# Replacements in a minibinder against a Microviridae nonstructural protein

The target is a nonstructural protein from unclassified Microviridae, possibly a single domain of it.

Target sequence: MLTKDLFKVRPLDAEEGNFIITIGNHLATERKFNSAKEAQIFIESRDWDLIMSLIYACIEAREMELDDMAKQLQEQNKEEEKK

Starting binder sequence: SSRREEAKENYRELKAILSLPGEAQARGFLALLRRRDPDISVEEAISIVQIMLSAAKSFLEDSPGISPEEKAVIKDLIAQLEELLEKLKILKKQ

A model of the two together, with the target as the first chain:
């Protein structure tokens, strides 16, 4: 299950006072932050119930689409067999 | 009413919005978000889509057991979310 623990606060290279938020190797936002604390507040202040429901829908979509395709193929085969 | 059933409803609704043409897609997504929080700005919507994209891409990279068919579905969804993101950015400039 995906959680907000996927978010990582990282400093930009060697520059002081600039922080980013990543999920894996991807930027979670284009916004840059002046401190790690500010970046963490951004993470904590998100509507995580909403965001996780949308993320969960995106990731779980694969199973639902494959099920729908299998049902459509099954229905198509029945129609062709009716002659 | 499980979390899995909620995800199925959310996905079907999201899929319908992603099929909308042009500016209607971005406005439909905003309306979806605004049912939960009427004060959501276009900037917040952009941030949410960016998070969704990053999560989906990271999932593809970190899930060795996912089949090629499952990958194709998620890659298509990522492409659709990239289009939504662009349409939201255009809407923001208006």
């Amino acid at each position: 299950m995906l959680t907000k623990d996927l978010f990582k606060v990282r400093p930009l290279d060697a520059e002081e006072g600039n922080f980013i938020i990543t999920i894996g190797n991807h930027l979670a936002t284009e916004r840059k932050f002046n401190s790690a604390k500010e970046a963490q507040i951004f993470i904590e202040s998100r509507d995580w119930d909403l965001i996780m429901s949308l993320i969960y829908a995106c990731i779980e979509a694969r199973e639902m689409e494959l099920d729908d395709m299998a049902k459509q193929l099954q229905e198509q085969n029945k129609e062709e067999e009716k002659k | 009413s499980s979390r899995r059933e909620e995800a199925k409803e959310n996905y079907r609704e999201l899929k319908a919005i992603l099929s909308l043409p042009g500016e209607a897609q971005a406005r439909g997504f905003l309306a979806l978000l605004r049912r939960r929080d009427p004060d959501i700005s276009v900037e917040e919507a952009i941030s949410i889509v960016q998070i969704m994209l990053s999560a989906a891409k990271s999932f593809l990279e970190d899930s060795p057991g996912i089949s090629p068919e499952e990958k194709a579905v998620i890659k298509d969804l990522i492409a659709q979310l990239e289009e939504l993101l662009e349409k939201l950015k255009i809407l923001k400039k208006q």

All structures and binding outcomes here are computed predictions, and none comes from an experiment.

## Step 1: R36H

The starting design is the first reference. Its Arg36, in helix 2, forms salt bridges with target Asp47 and Asp49 and rests against target Leu50. If R36H goes ahead, the reference is predicted to remain the better binder. The variant cannot be placed reliably, but histidine, shorter and mostly neutral, is probably a poor partner for the aspartates.

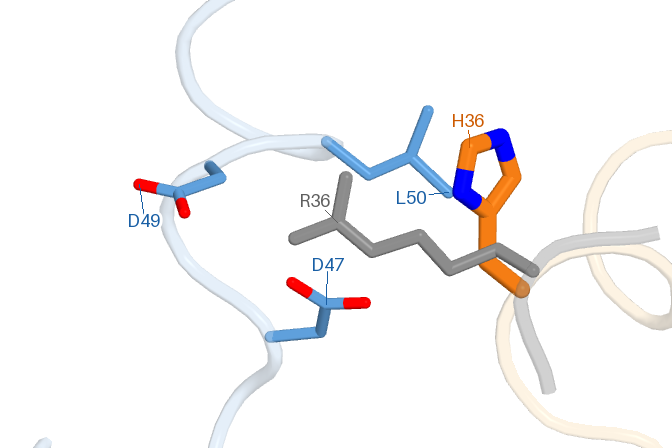
R36H, with the old side chain in gray, the new one in orange, and target Asp47, Asp49 and Leu50 in blue. Throughout, dashed lines are the polar contacts of just the one model drawn; the description keeps to bonds found in a majority of the models.

## Step 2: Y11L

Binder Tyr11, in helix 1, lies against target Ala61, Met64 and Glu65 and hydrogen-bonds to that glutamate. Basically, Y11L pushes predicted binding sharply downward. No trustworthy complex emerges. Leucine keeps some hydrophobic bulk, so the missing ring and hydroxyl are the likely cause.

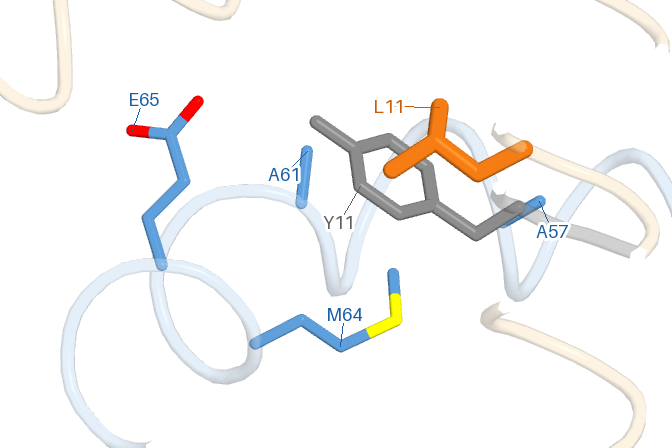
Y11L beside target Ala57, Ala61, Met64 and Glu65.

## Step 3: V73A

Binder Val73, in helix 4, touches target Arg62 and Glu65. For the V73A variant, we'd expect binding to be far weaker than the reference's. Its placement is uncertain, but alanine may be too small to cover the nonpolar stems of those charged side chains.

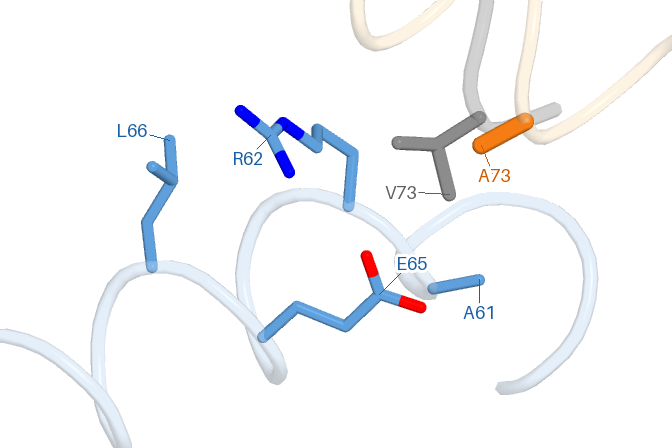
V73A with target Ala61, Arg62, Glu65 and Leu66.

## Step 4: S47P

Binder Ser47, in helix 3, only grazes target Ala28 and Phe42. If S47P is made, predicted binding is poorer. No dependable pose results. Proline lacks a backbone NH and may distort a helix that carries much of the interface.

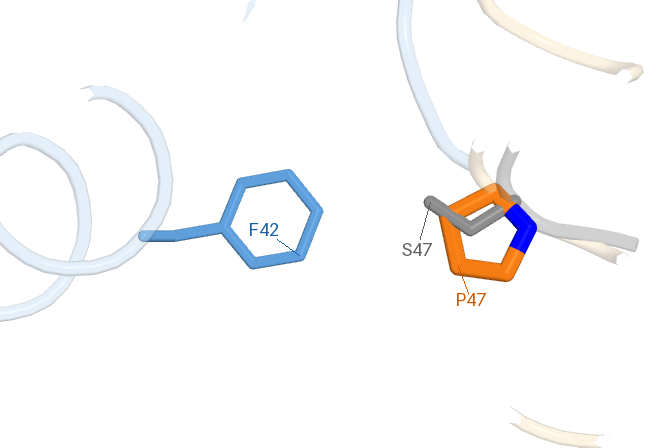
S47P near target Phe42.

## Step 5: Q50H

Binder Gln50, in helix 3, brushes the target loop from Leu27 to Glu30. With Q50H, the binder is expected to hold the target about as strongly, so the reference stays. His50 meets target Thr29 and hydrogen-bonds to target Glu30, but these closer contacts apparently bring no net benefit.

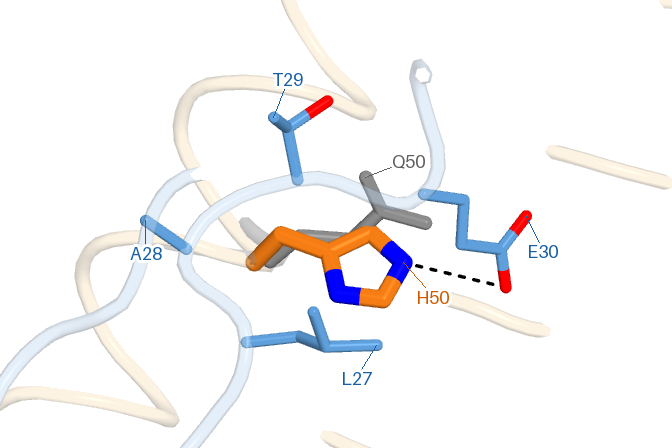
Q50H along target Leu27, Ala28, Thr29 and Glu30.

## Step 6: K15A

Binder Lys15, in helix 1, makes a salt bridge with target Glu65. The computed outcome for K15A, set against the reference, is a loss. The bound arrangement is unresolved, though removing a positive charge beside the glutamate is a plausible cause.

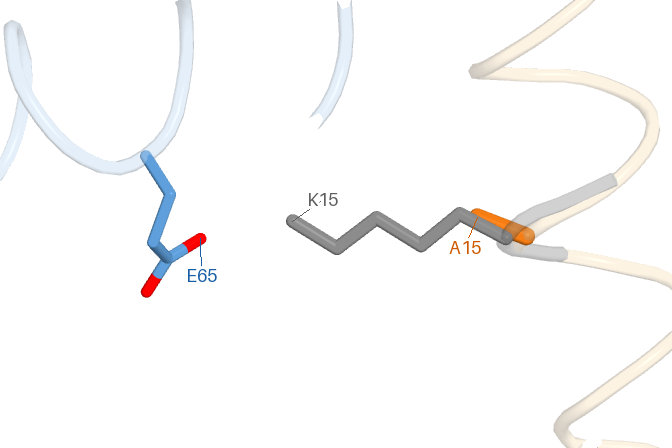
K15A opposite target Glu65.

## Step 7: R4Y

Binder Arg4, in helix 1, forms salt bridges with target Glu60 and Glu63. If R4Y goes ahead, the reference is expected to be the stronger binder. Tyr4 instead hydrogen-bonds to target Asp67, and among other shifts binder Glu70 loses its salt bridge to target Arg62. The new bond probably cannot repay the lost charge pairing.

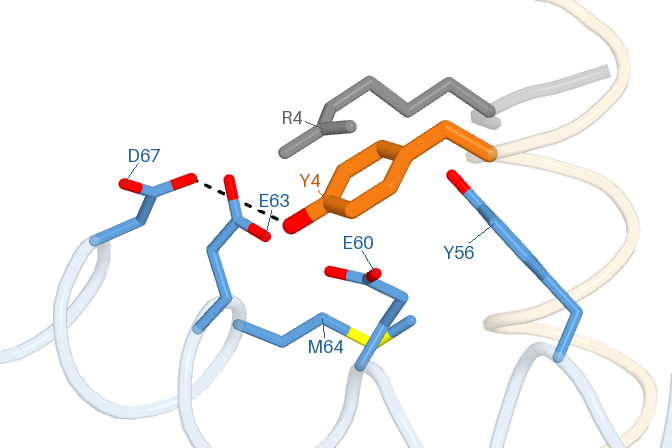
R4Y with target Tyr56, Glu60, Glu63, Met64 and Asp67.

## Step 8: K89E

Binder Lys89, in helix 4, forms a salt bridge with target Glu30. In short, K89E pushes modelled binding downward. The variant finds no reliable position, but reversing the charge presumably turns attraction into repulsion.

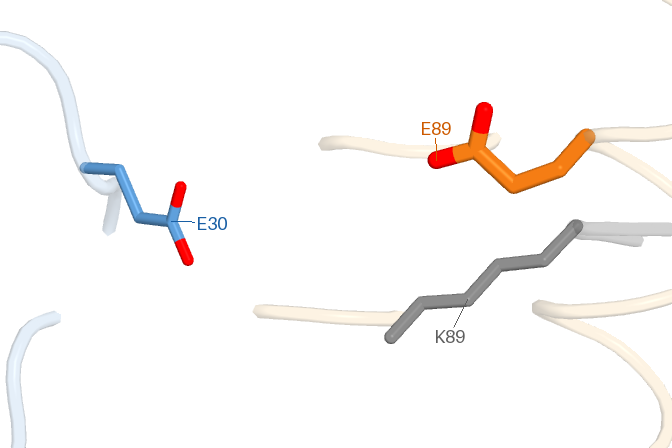
K89E opposite target Glu30.

## Step 9: R36Q

This replacement returns to binder Arg36, the partner of target Asp47, Asp49 and Leu50. For R36Q, we'd expect weaker binding than the reference's. Again the complex is uncertain. Glutamine and histidine can both hydrogen-bond, so their shared result suggests that arginine's charge and reach matter.

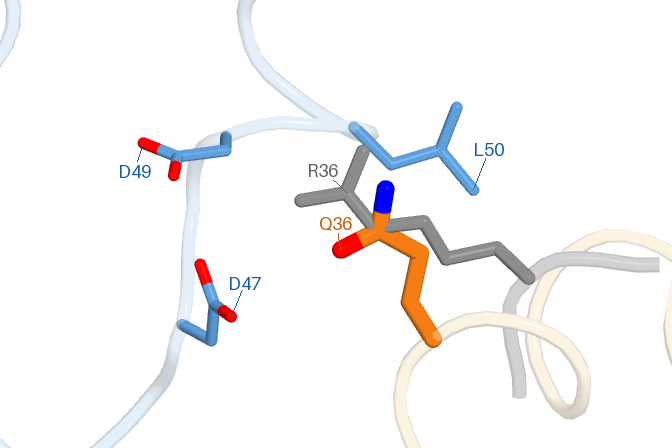
R36Q with target Asp47, Asp49 and Leu50.

## Step 10: N10Y

Binder Asn10, in helix 1, makes only glancing contact with target Ser53 and Ala57. If N10Y is made, binding is predicted to be better, and this variant becomes the reference.

Tyr10 lies across target Leu50, Ser53 and Leu54. Elsewhere, binder Arg3 gains hydrogen bonds to the target's Ser53 and Asp49 backbone, while binder Arg36 gives up its salt bridge to that aspartate. The ring probably helps by burying hydrophobic surface that asparagine leaves uncovered.

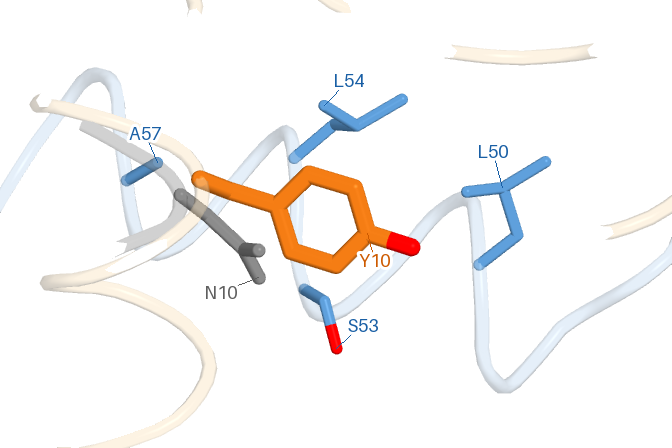
N10Y beside target Leu50, Ser53, Leu54 and Ala57.

## Step 11: Y11W

In the new reference, binder Tyr11 touches target Ala57, Ala61, Met64 and Glu65, still hydrogen-bonding to the last. With Y11W, the binder is predicted to hold the target far less strongly. No credible pose emerges. Aromatic character alone seems insufficient, as tryptophan is bulkier and lacks the hydroxyl.

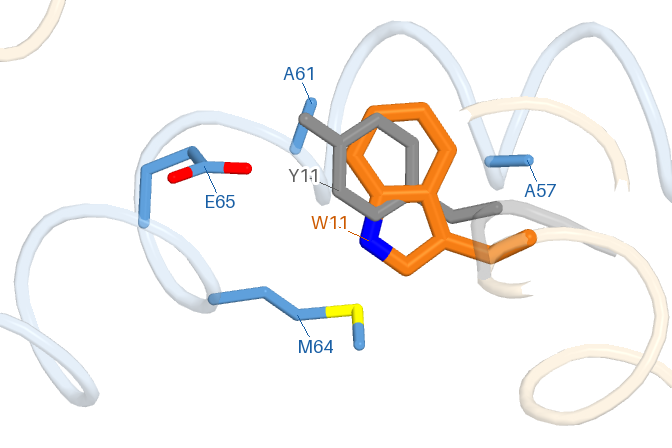
Y11W, with the variant laid onto the earlier design's pose, near target Ala57, Ala61, Met64 and Glu65.

## Step 12: S58F

Binder Ser58, in helix 3, rests against target Ile23. The predicted outcome for S58F, compared with the reference, is a large gain, and the reference now carries N10Y+S58F.

Phe58 reaches target Leu2, Leu6, Ile23 and Gly24. Binder Ile48 also picks up target Ile51, and binder Gln50 hydrogen-bonds to target Thr29, while binder Leu33, Met52 and Ser54 lose some packing. The likely reason for the gain is that phenylalanine fills a nonpolar patch that a small, polar serine cannot.

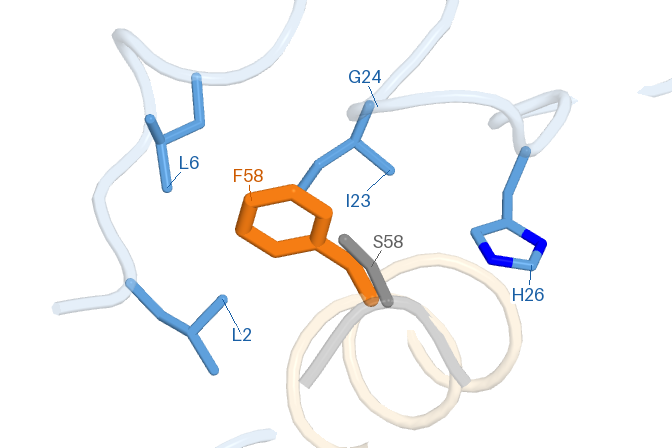
S58F among target Leu2, Leu6, Ile23, Gly24 and His26.

## Step 13: Y11R

Binder Tyr11 now sits against target Ala57, Ala61 and Glu65, with its hydrogen bond intact. If Y11R goes ahead, the reference is predicted to stay the better binder. Arg11 touches target Met64 and forms a salt bridge with target Glu60, while binder Tyr10 loses target Leu54. Like leucine and tryptophan, arginine seems unable to reproduce tyrosine's fit over the alanines and its bond to target Glu65.

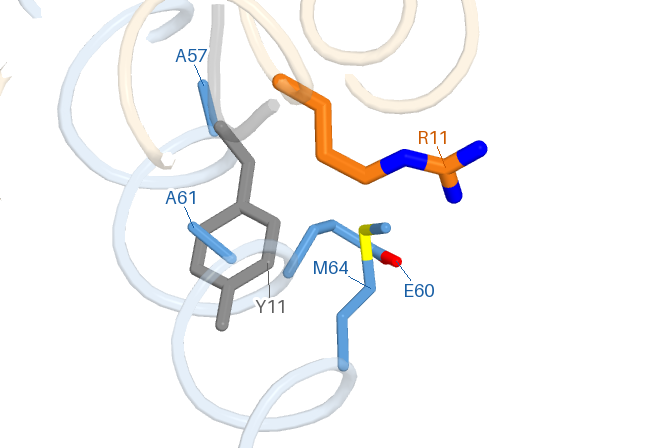
Y11R, with the old binder laid onto the new pose, near target Ala57, Glu60, Ala61 and Met64.

## Step 14: E61D

Binder Glu61, in helix 3, leans on target His26 and hydrogen-bonds to it. Basically, E61D leaves predicted binding about where it is, and the reference stands. Asp61 loses the packing but keeps the hydrogen bond, suggesting that the extra length matters little.

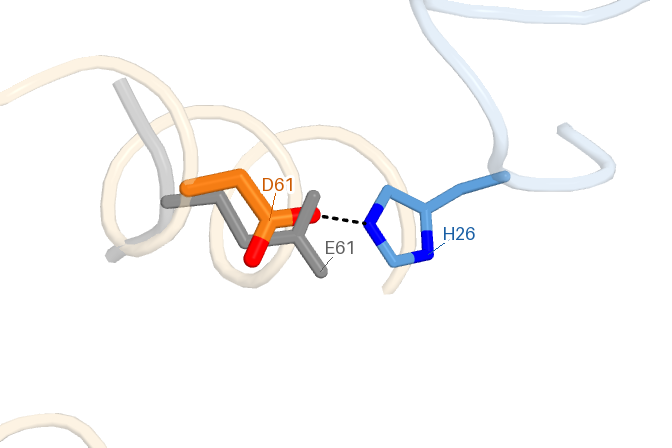
E61D beside target His26.

## Step 15: Q80D

Binder Gln80, in helix 4, has no consistent contact with the target. For the Q80D variant, we'd expect much weaker binding than the reference's. Asp80 gains a salt bridge to target Arg62, but binder Tyr11 loses its hydrogen bond to target Glu65, and binder Lys8 leaves target Met64. The new pair may pull the interface out of register, or aspartate may destabilize the helix.

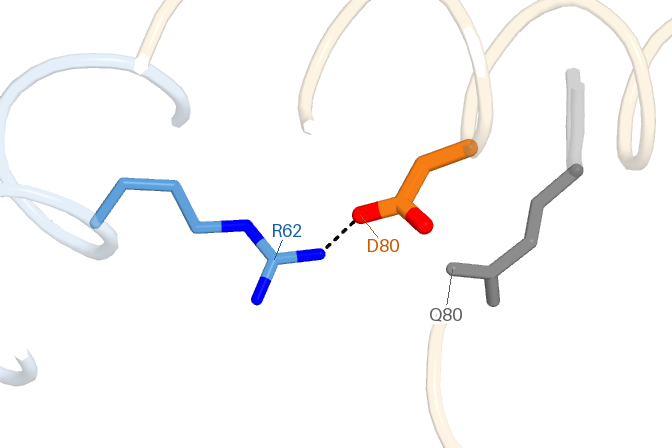
Q80D near target Arg62.

## Step 16: R3P

Binder Arg3, at the start of helix 1, now rests on target Tyr56. If R3P is made, predicted binding is comparable, and the reference is kept. Pro3 has no lasting target contact. The arginine seems dispensable, and proline is generally easier to accommodate in a helix's first turn.

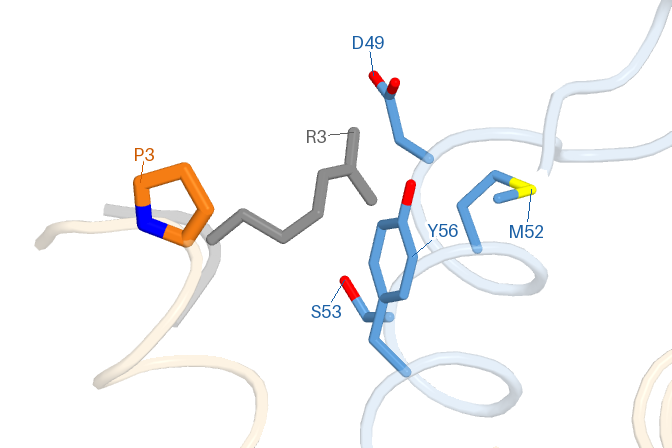
R3P with target Asp49, Met52, Ser53 and Tyr56.

## Step 17: E70A

Binder Glu70, in helix 4, lies against target Leu66. With E70A, the binder is expected to hold the target less strongly. Ala70 makes no stable contact, and packing shifts around binder Tyr11, Gln50, Met52 and Ala55. The longer side chain may help steady this edge of the interface.

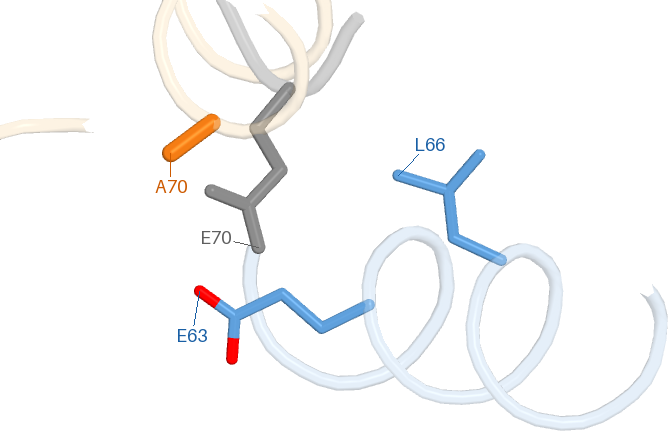
E70A near target Glu63 and Leu66.

## Step 18: A7K

Binder Ala7, in helix 1, sits against target Tyr56. The modelled outcome for A7K, relative to the reference, is a loss. Lys7 forms a salt bridge with target Glu60, but binder Tyr10 shifts from target Leu50 toward Ala57, and binder Glu6 and Tyr11 lose their hydrogen bonds to the target. The bulkier residue probably displaces helix 1.

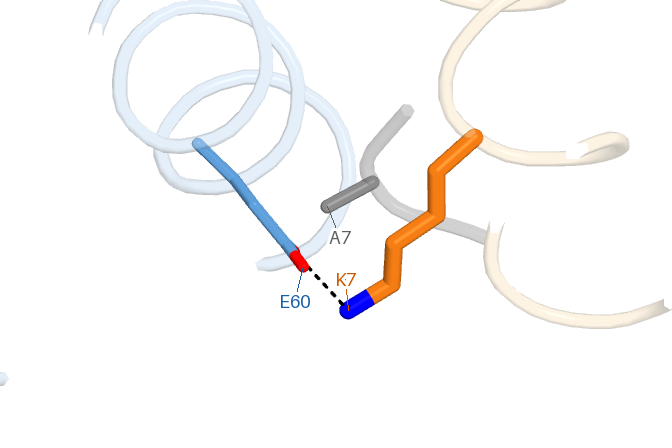
A7K, with the old binder laid onto the new pose, near target Glu60.

## Step 19: K15L

In this reference, binder Lys15 only skims target Glu65. If K15L goes ahead, the reference is predicted to bind better than the variant. Leu15 settles against target Ala61, while binder Tyr11 loses target Ala57 and its hydrogen bond to target Glu65. Together with K15A, this suggests that a positive charge suits this acidic neighborhood better than a nonpolar group does.

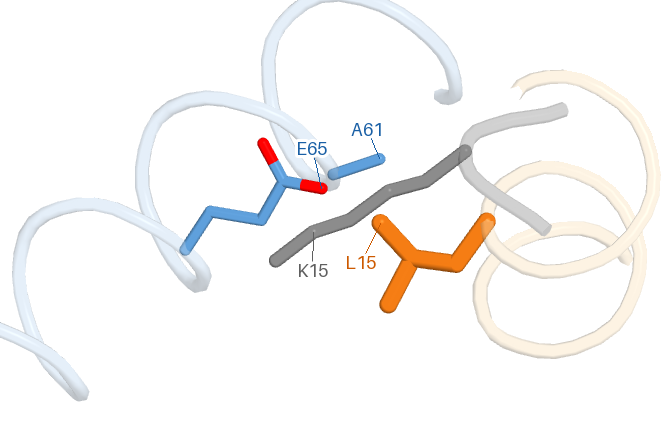
K15L, with the old binder laid onto the new pose, near target Ala61 and Glu65.

## The resulting design

The best design overall is N10Y+S58F. It has a confidently modelled interface and is predicted to bind far better than the start.

Final binder sequence: SSRREEAKEYYRELKAILSLPGEAQARGFLALLRRRDPDISVEEAISIVQIMLSAAKFFLEDSPGISPEEKAVIKDLIAQLEELLEKLKILKKQ

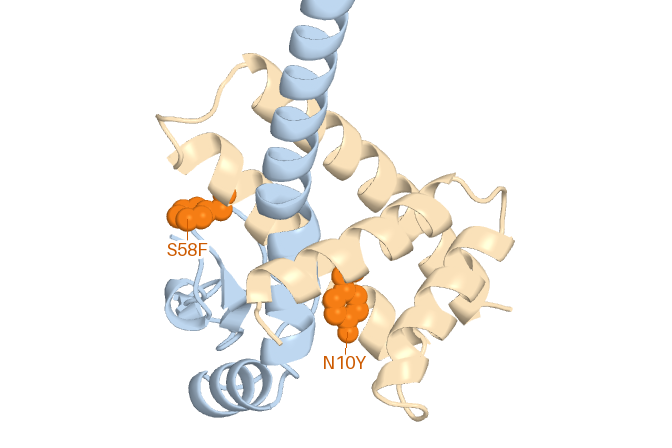
The whole final complex, with the target in pale blue, the binder in pale orange and the N10Y+S58F side chains as orange spheres.

## What this target wants from a binder

The predictions favor aromatic side chains where small polar ones leave hydrophobic target surface uncovered. Binder Phe58 covers target Leu2, Leu6 and Ile23, and binder Tyr10 covers target Leu50 and Leu54. Binder Ile51, Met52, Ala55, Phe59, Ile74 and Leu77 supply further nonpolar contact, although no step tests them.

On the binder, they also favor keeping tyrosine at 11, valine at 73, a small residue at 7, glutamate at 70 and glutamine at 80. Positive charges at binder positions 4, 15, 36 and 89 appear to suit the target's acidic residues, though only the last two retain salt bridges in the final model. Binder positions 3, 50 and 61 each tolerate the one replacement tried.

The predictions disfavor proline at binder position 47, a negative charge facing target Glu30, and replacements that unseat binder Tyr10 or Tyr11. A new salt bridge is no guarantee of improvement: Y11R, Q80D and A7K each form one, yet each disturbs existing contacts and lowers predicted binding.